How does an antibody grip a surface that is both greasy and acidic? At this site on a bacterial protein, D-alanine--poly(phosphoribitol) ligase subunit 2, methionines, leucine and isoleucines lay among glutamates and aspartate. Burying hydrocarbon is generally favorable, but stripping water from a neighboring carboxylate is costly unless it finds a new partner.

The target sequence was: MIPEEIIRNHIAKNILFNDKGYPYSDEASFVEEGIIDSMNVMEMILFVEENFGIEVADEEIIPDNFNSVRKMADYIRRKAPVTVG

The starting antibody Fv was: VH: DVQLQESGPSLVKPSQTLSLTCSVTGDGKTPIHISWIRKFPGNRLEYMGFVFEDGAGYYNPSLKSRISITRDTSKNQYYLDLNSVTTEDTATYYCANLRPTYWGQGTLVTVSA VL: DIVLTQSPATLSVTPGNSVSLSCRASQSVGNRLHWYQQKSHESPRLLIKYANRSKSGIPSRFSGSGSGTDFTLSINSVETEDFGMYFCQQIKQPPPTFGGGTKLEIK

The two are predicted to dock like this:
Amino acid sequence: MIPEEIIRNHIAKNILFNDKGYPYSDEASFVEEGIIDSMNVMEMILFVEENFGIEVADEEIIPDNFNSVRKMADYIRRKAPVTVG
Amino acid sequence: DVQLQESGPSLVKPSQTLSLTCSVTGDGKTPIHISWIRKFPGNRLEYMGFVFEDGAGYYNPSLKSRISITRDTSKNQYYLDLNSVTTEDTATYYCANLRPTYWGQGTLVTVSA
Amino acid sequence: DIVLTQSPATLSVTPGNSVSLSCRASQSVGNRLHWYQQKSHESPRLLIKYANRSKSGIPSRFSGSGSGTDFTLSINSVETEDFGMYFCQQIKQPPPTFGGGTKLEIK
């Protein structure tokens, strides 16, 4: 399952409470669309660490890494546990 | 590394606003997000809230009607305001990063008439 | 909020002996539990992250175990510099919450 799919499902279920799925494009801004607030950001960071086995450093918590499904997925792919170096 | 130092009054009267400053120094990593934690007499710790480097924040629901956490980017300073204090707000106040891997030294604030 | 209950509240020990400190969560926190040490007049110091991962530079006599709701911090052969307060913290669910602490003191 690709990171985008996992992230979409988590947001739809636990933030939007939408059983029809994630209704935005993967590029939609969380802030501009009102999808995630500051409380949700803390929860999303914990979700990413738990589900993808990575540690998110404070300085990595920035909009370029977290302000859309695509940005989070790209961040996760950059941070995934290194098996190839 | 980054160093954090709390400053502000050591004594505040009931019903007033407690205002504290967290000063960030060193060649620390940027951006930084600041959280505030307090330790009551009897050693109970309470996470008060945080502010992201861009100014968005989160407040513990137990405090959210009274708390404000803000930043002045030009001074590399972060602020805690806690309104309408009572003697039950007497505590040692710490600023820390979001995942506390480093904390300030703490500052004791006594709320007393 | 997730409540963390630490026991005992105070633990008296002779240096050289080993101790275990308990932290119990009101609901599962998985492995999202940290342990801190705070000595008198000092800031809290992170000892163990994610239940059982020692922070770099922490003496090997400190170890953590457990998952879900029951967690243990073990100190093998307590040294005089280990006396102070120990707190657990959950980071599974905002707000992060702390246990009430265990005071480790000399017997």

Residues were numbered sequentially along each chain, without an antibody numbering scheme. All structures and binding outcomes here were computed, and none was measured. Each candidate was made from the best design so far and compared with it.

The first candidate combined heavy L98I/R99Q with light K92T. Heavy L98 had rested against target M42 and hydrogen-bonded through its backbone to target D58, heavy R99 had formed a salt bridge with target E49, and light K92 had no steady contact. The swaps were predicted to impair binding severely. No reliable pose emerged, so altered packing and lost charge were only possible explanations.

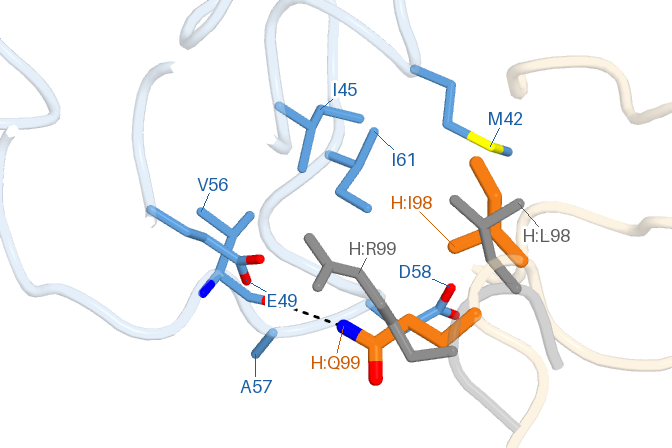
Heavy L98I/R99Q near target M42, E49 and D58, with old side chains in gray, new ones in orange and target residues in blue. Dashes in these pictures mark polar contacts in a single prediction; a bond that most other predictions lack is treated as absent in the text.

Next came heavy K29I/A56H/R99L. Heavy K29 had paired with target E59, heavy A56 had grazed target S38, and heavy R99 had bridged to target E49. This too was predicted to impair binding greatly. The model could not place the antibody with confidence. Giving up positive charges beside an acidic surface may have hurt, but no swap could be singled out.

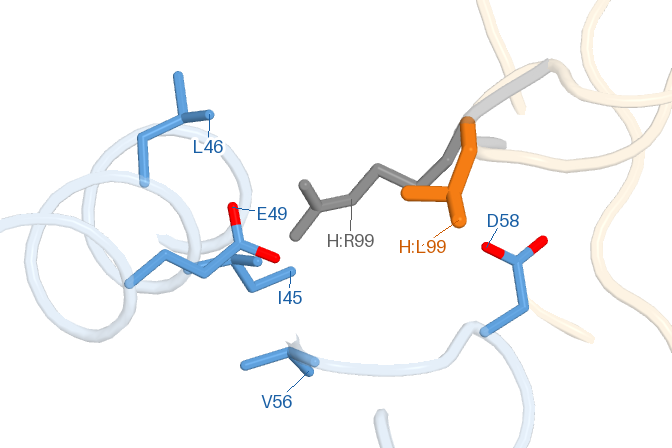
Heavy R99L, laid onto the earlier pose, near target I45, E49 and D58.

Heavy F52L was tried alone, replacing a ring that lay against target S38, V41 and I61. Predicted binding was essentially unchanged, and the starting design stayed. Leucine kept only the contact with target V41, suggesting that a smaller hydrophobic group sufficed.

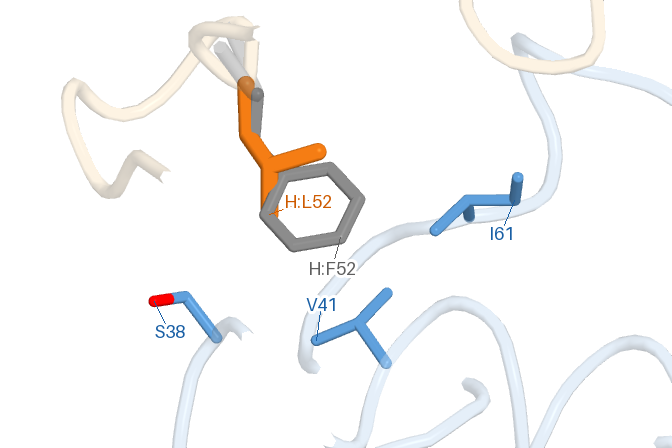
Heavy F52L beside target S38, V41 and I61.

Another candidate joined heavy F50L/G57N to light R32A. Heavy F50 had touched target M42, the heavy G57 backbone had hydrogen-bonded to target S38, and light R32 had brushed target L46 and E50. Together they were predicted to leave binding about the same, and were not kept. Both heavy positions preserved their contacts, while light A32 made no steady one. Light P96 took over from heavy L98 against target M42, so that methionine apparently accepted different hydrophobic neighbors.

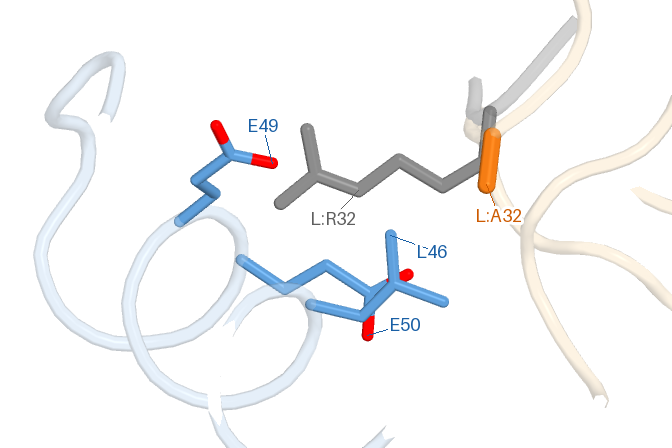
Light R32A near target L46, E49 and E50.

Then came heavy H33Q/F50L with light Y50K. Heavy H33 had packed against target D58 and I61 and hydrogen-bonded to their backbone, heavy F50 had met target M42, and light Y50 had hydrogen-bonded to target E49. The combination was predicted to impair binding sharply. It yielded no trustworthy pose. Since heavy F50L had just been tolerated, suspicion fell on the other two swaps.

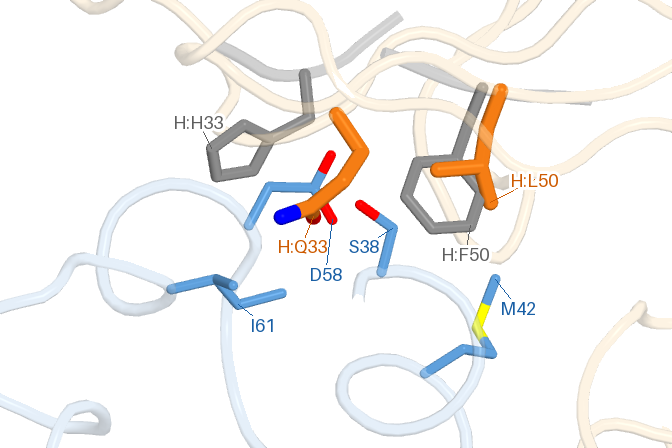
Heavy H33Q/F50L, laid onto the earlier pose, near target M42, D58 and I61.

In heavy P31G/G57K/R99L, the proline had touched target E59 and I62, the glycine backbone had bonded to target S38, and the arginine had paired with target E49. The candidate was predicted to impair binding. Its placement was uncertain. Trading proline for glycine may have loosened the loop, though the contacts could not settle that.

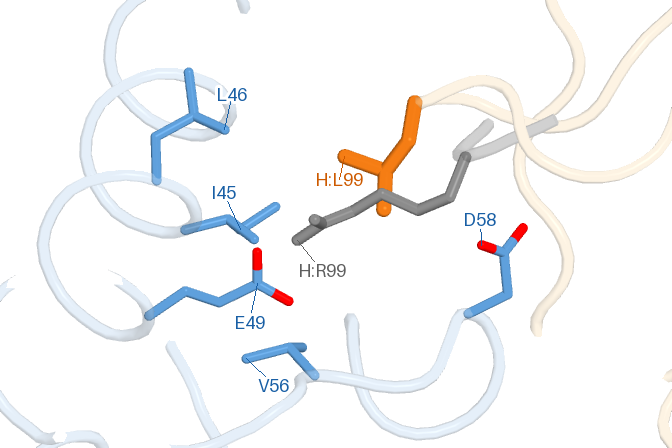
Heavy R99L near target I45, L46, E49 and D58.

Heavy H33N/F50D/F52L replaced three rings, which had met target D58 and I61, target M42, and target S38, V41 and I61, respectively. Predicted binding held roughly level, so the starting design remained. Heavy N33 kept the hydrogen bond to the target I61 backbone, heavy D50 bonded to target S38, and heavy L52 touched target S38 and V41. Heavy E53 and D54 also reached target P63. These contacts perhaps offset the lost ring packing.

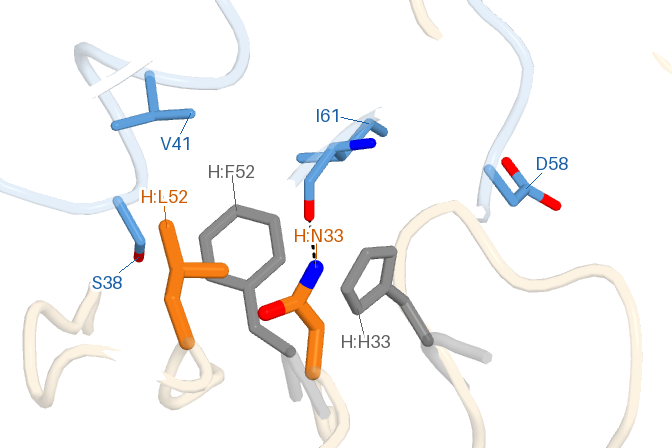
Heavy H33N/F52L near target S38, V41, D58 and I61.

Heavy P31V/Y58E/R99E changed the proline against target E59 and I62, a tyrosine against target M39, and the arginine paired with target E49. It was predicted to impair binding by a wide margin. No dependable pose was found, but adding carboxylates opposite an acidic surface plausibly caused repulsion.

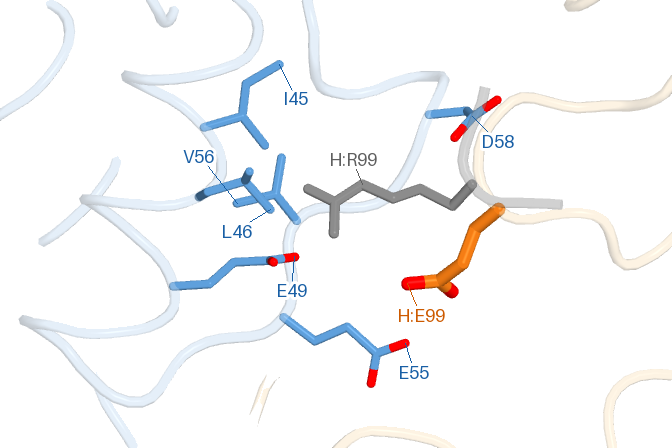
Heavy R99E, laid onto the earlier pose, near target E49, E55 and D58.

With heavy P31K/H33Y/R99V, the positions in question had contacted target E59 and I62, target D58 and I61, and target E49, respectively. The prediction was for impaired binding. Again the pose was unresolved. Tyrosine may have been too large for the histidine's place, but the swaps could not be separated.

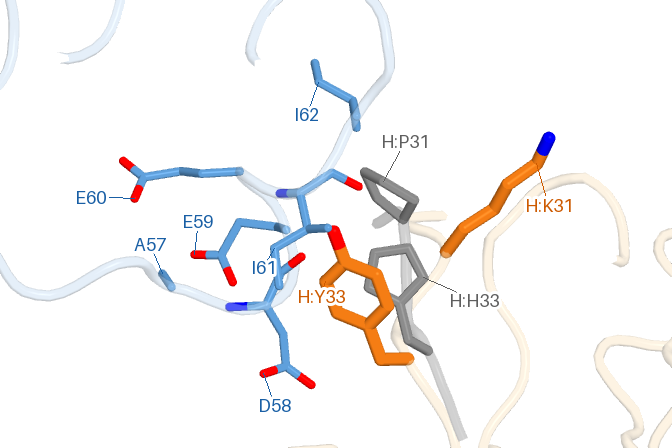
Heavy P31K/H33Y, laid onto the earlier pose, near target D58, E59, I61 and I62.

Heavy H33L changed only the histidine that bonded to the backbone of target D58 and I61. It was predicted to impair binding drastically. There was no firm pose to inspect, but leucine's side chain cannot hydrogen-bond, whereas the tolerated asparagine could. Glutamine and tyrosine can too, yet had appeared in losing combinations, so reach and shape probably also mattered.

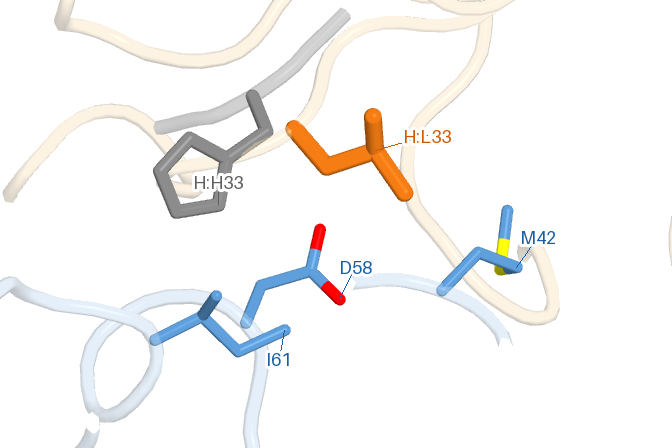
Heavy H33L, laid onto the earlier pose, near target M42, D58 and I61.

Heavy K29F exchanged the lysine that packed and paired with target E59. This swap was predicted to impair binding. The pose became uncertain, and the likely cost was the salt bridge, which neither phenylalanine nor the earlier isoleucine could form.

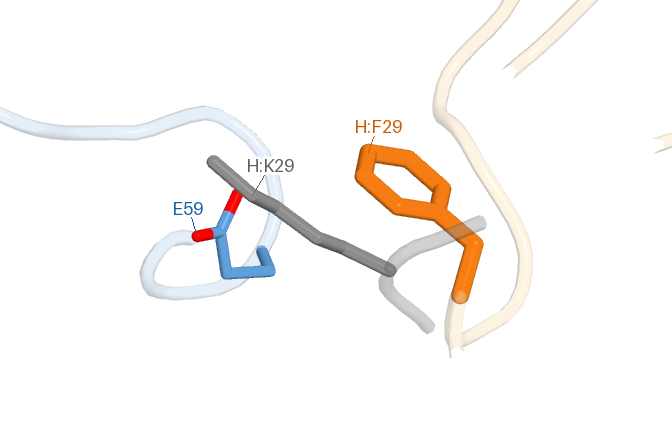
Heavy K29F, laid onto the earlier pose, beside target E59.

Light N31K altered an asparagine with no steady target contact. It was predicted to improve binding and became the best design so far. The lysine only skimmed target E50, but light R32 gained a salt bridge with target E43, light Y50 packed against target E49, and heavy F50 met target S38. Extra positive charge may have helped the antibody settle against the acidic helix.

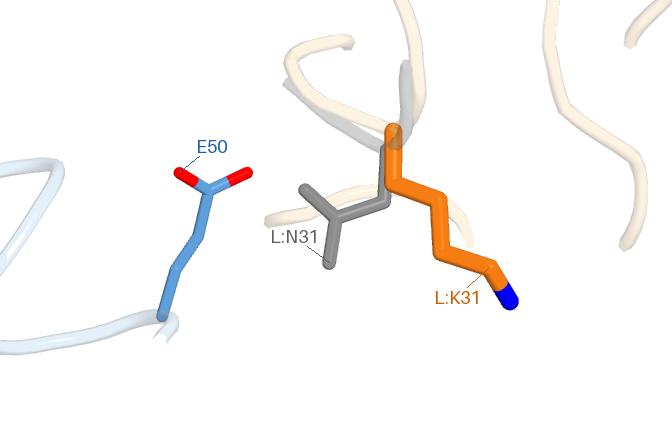
Light N31K near target E50, with the old binder laid onto the new pose.

On that background, heavy A56Q lengthened a residue that had just reached target S38. No appreciable change in binding was predicted, and the swap was left behind. Glutamine merely brushed target V31 and S38, as might be expected at the rim of an interface.

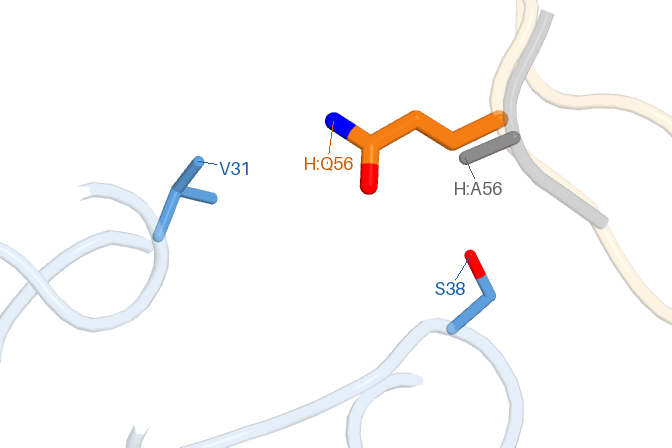
Heavy A56Q near target V31 and S38.

Light R53L replaced an arginine that hydrogen-bonded to the backbone of target E49 and E50. The swap was predicted to impair binding. Leucine found no steady contact, and heavy R99 lost a salt bridge it had by then formed with target D58. Light R53 had probably helped anchor the end of the target helix through its bonds to the backbone carbonyls.

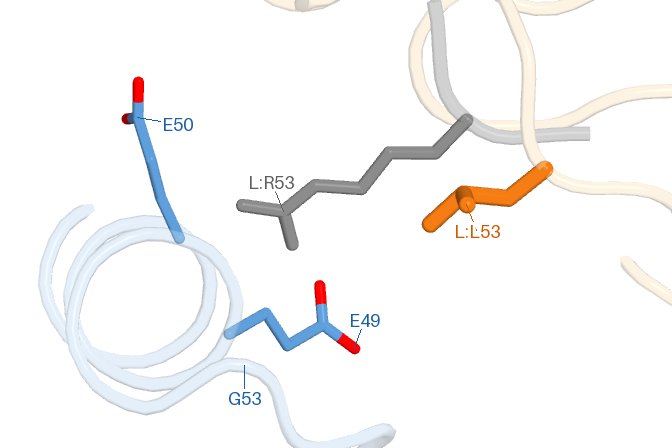
Light R53L near target E49, E50 and G53.

Heavy Y102R changed a tyrosine that had no consistent contact. Predicted binding stayed about level, and the tyrosine was retained. Arginine found no steady partner either, suggesting that added positive charge had to be well placed to help.

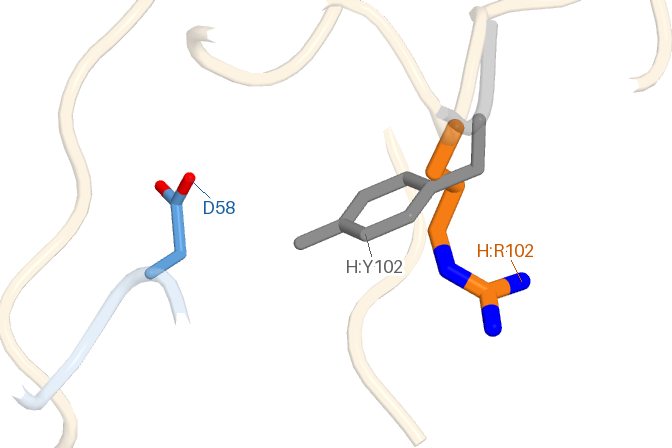
Heavy Y102R near target D58.

The next candidate paired heavy R99L with light I91L. The arginine now bridged to target E49 and D58 and bonded to the target V56 backbone, while the isoleucine lay against target L46. The pair was predicted to improve binding and was carried forward. Heavy L99 packed against target I45, and light L91 stayed on target L46. Light K49 picked up target E49, and heavy Y102 bonded to target D58, although heavy L98 lost its bond there.

Why had heavy R99L appeared in losing candidates earlier? Those had carried different companion swaps and lacked light K31. Here leucine plausibly covered hydrophobic surface while other residues satisfied the acids, but neither swap could take the credit alone.

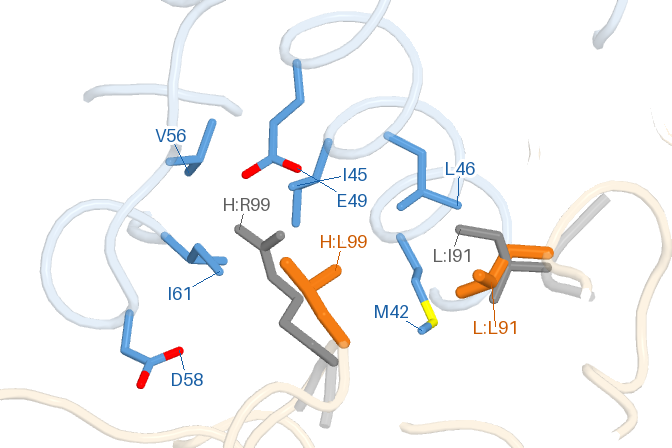
Heavy R99L and light I91L near target I45, L46, E49 and D58.

Heavy D54S/A56S/P100A followed. Only the alanine had touched the target, lightly, at S38. The trio was predicted to improve binding and became the best design so far. The new residues added no contacts, though light Y50 regained packing against target L46 that the previous step had lost. The contacts explained little, but removing an acid or relaxing a loop might have contributed.

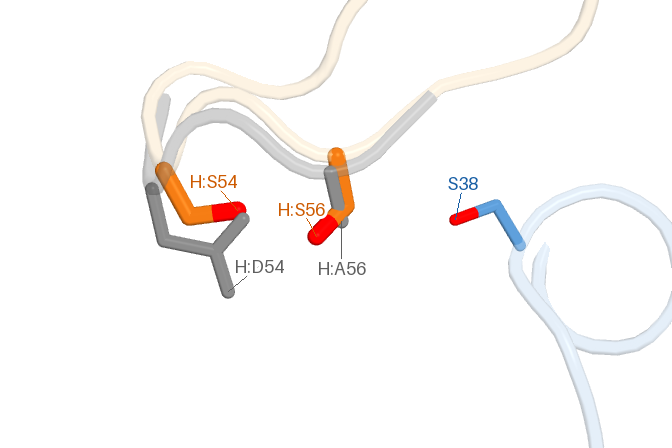
Heavy D54S/A56S near target S38.

Heavy H33Y was then combined with light K31E. The histidine had packed against target I61 and bonded to its backbone, and the lysine had skimmed target E50. These swaps were predicted to impair binding severely. The pose shifted, and heavy Y33 lay against target V41, I61, I62 and P63 without the backbone bond. Light E31 made no steady contact. Among other changes, heavy F50 left target M42 and heavy N97 lost its bond to target D58. Both the bulkier ring and the reversed charge could have been responsible.

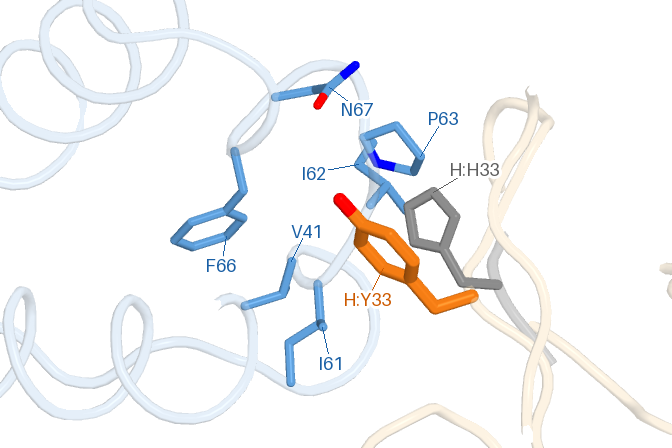
Heavy H33Y near target V41, I61, I62 and P63, with the old binder laid onto the new pose.

The best design overall carried heavy D54S/A56S/R99L/P100A and light N31K/I91L. These swaps were predicted to improve binding greatly over the start, and the interface was modelled with confidence.

Its sequence was: VH: DVQLQESGPSLVKPSQTLSLTCSVTGDGKTPIHISWIRKFPGNRLEYMGFVFESGSGYYNPSLKSRISITRDTSKNQYYLDLNSVTTEDTATYYCANLLATYWGQGTLVTVSA VL: DIVLTQSPATLSVTPGNSVSLSCRASQSVGKRLHWYQQKSHESPRLLIKYANRSKSGIPSRFSGSGSGTDFTLSINSVETEDFGMYFCQQLKQPPPTFGGGTKLEIK

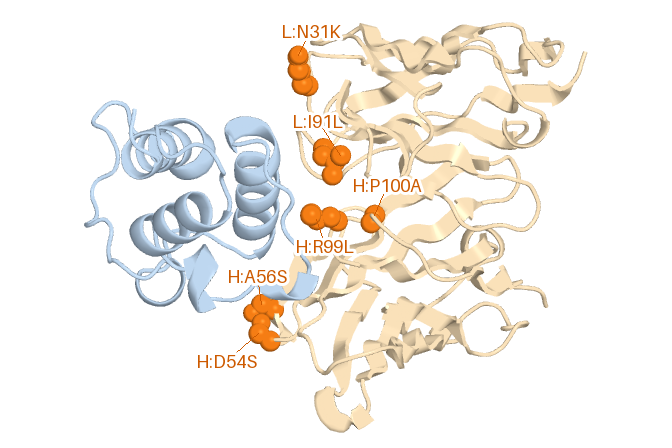
The final complex, with the target in pale blue, the binder in pale orange and side chains that differ from the start as orange spheres.

So what did this target want? The predictions favored hydrophobic side chains over its greasy center: heavy F50, F52, Y58 and L98 against target M39, V41 and M42, heavy L99 against target I45, and light L91 against target L46. Around these they favored partners for the acids: light R32 for target E43 and E50, light K49 and Y50 for target E49, and heavy N97 and Y102 for target D58. Lysine was preferred at light 31 and, in the starting design, at heavy 29.

The target backbone needed partners too, with the predictions favoring a compact hydrogen-bonding side chain at heavy 33 and arginine at light 53. They argued against hydrophobic swaps at those two positions and, less certainly, against extra bulk at heavy 33 or new acids facing the target's carboxylates. A salt bridge appeared expendable when neighboring residues could take over its acid.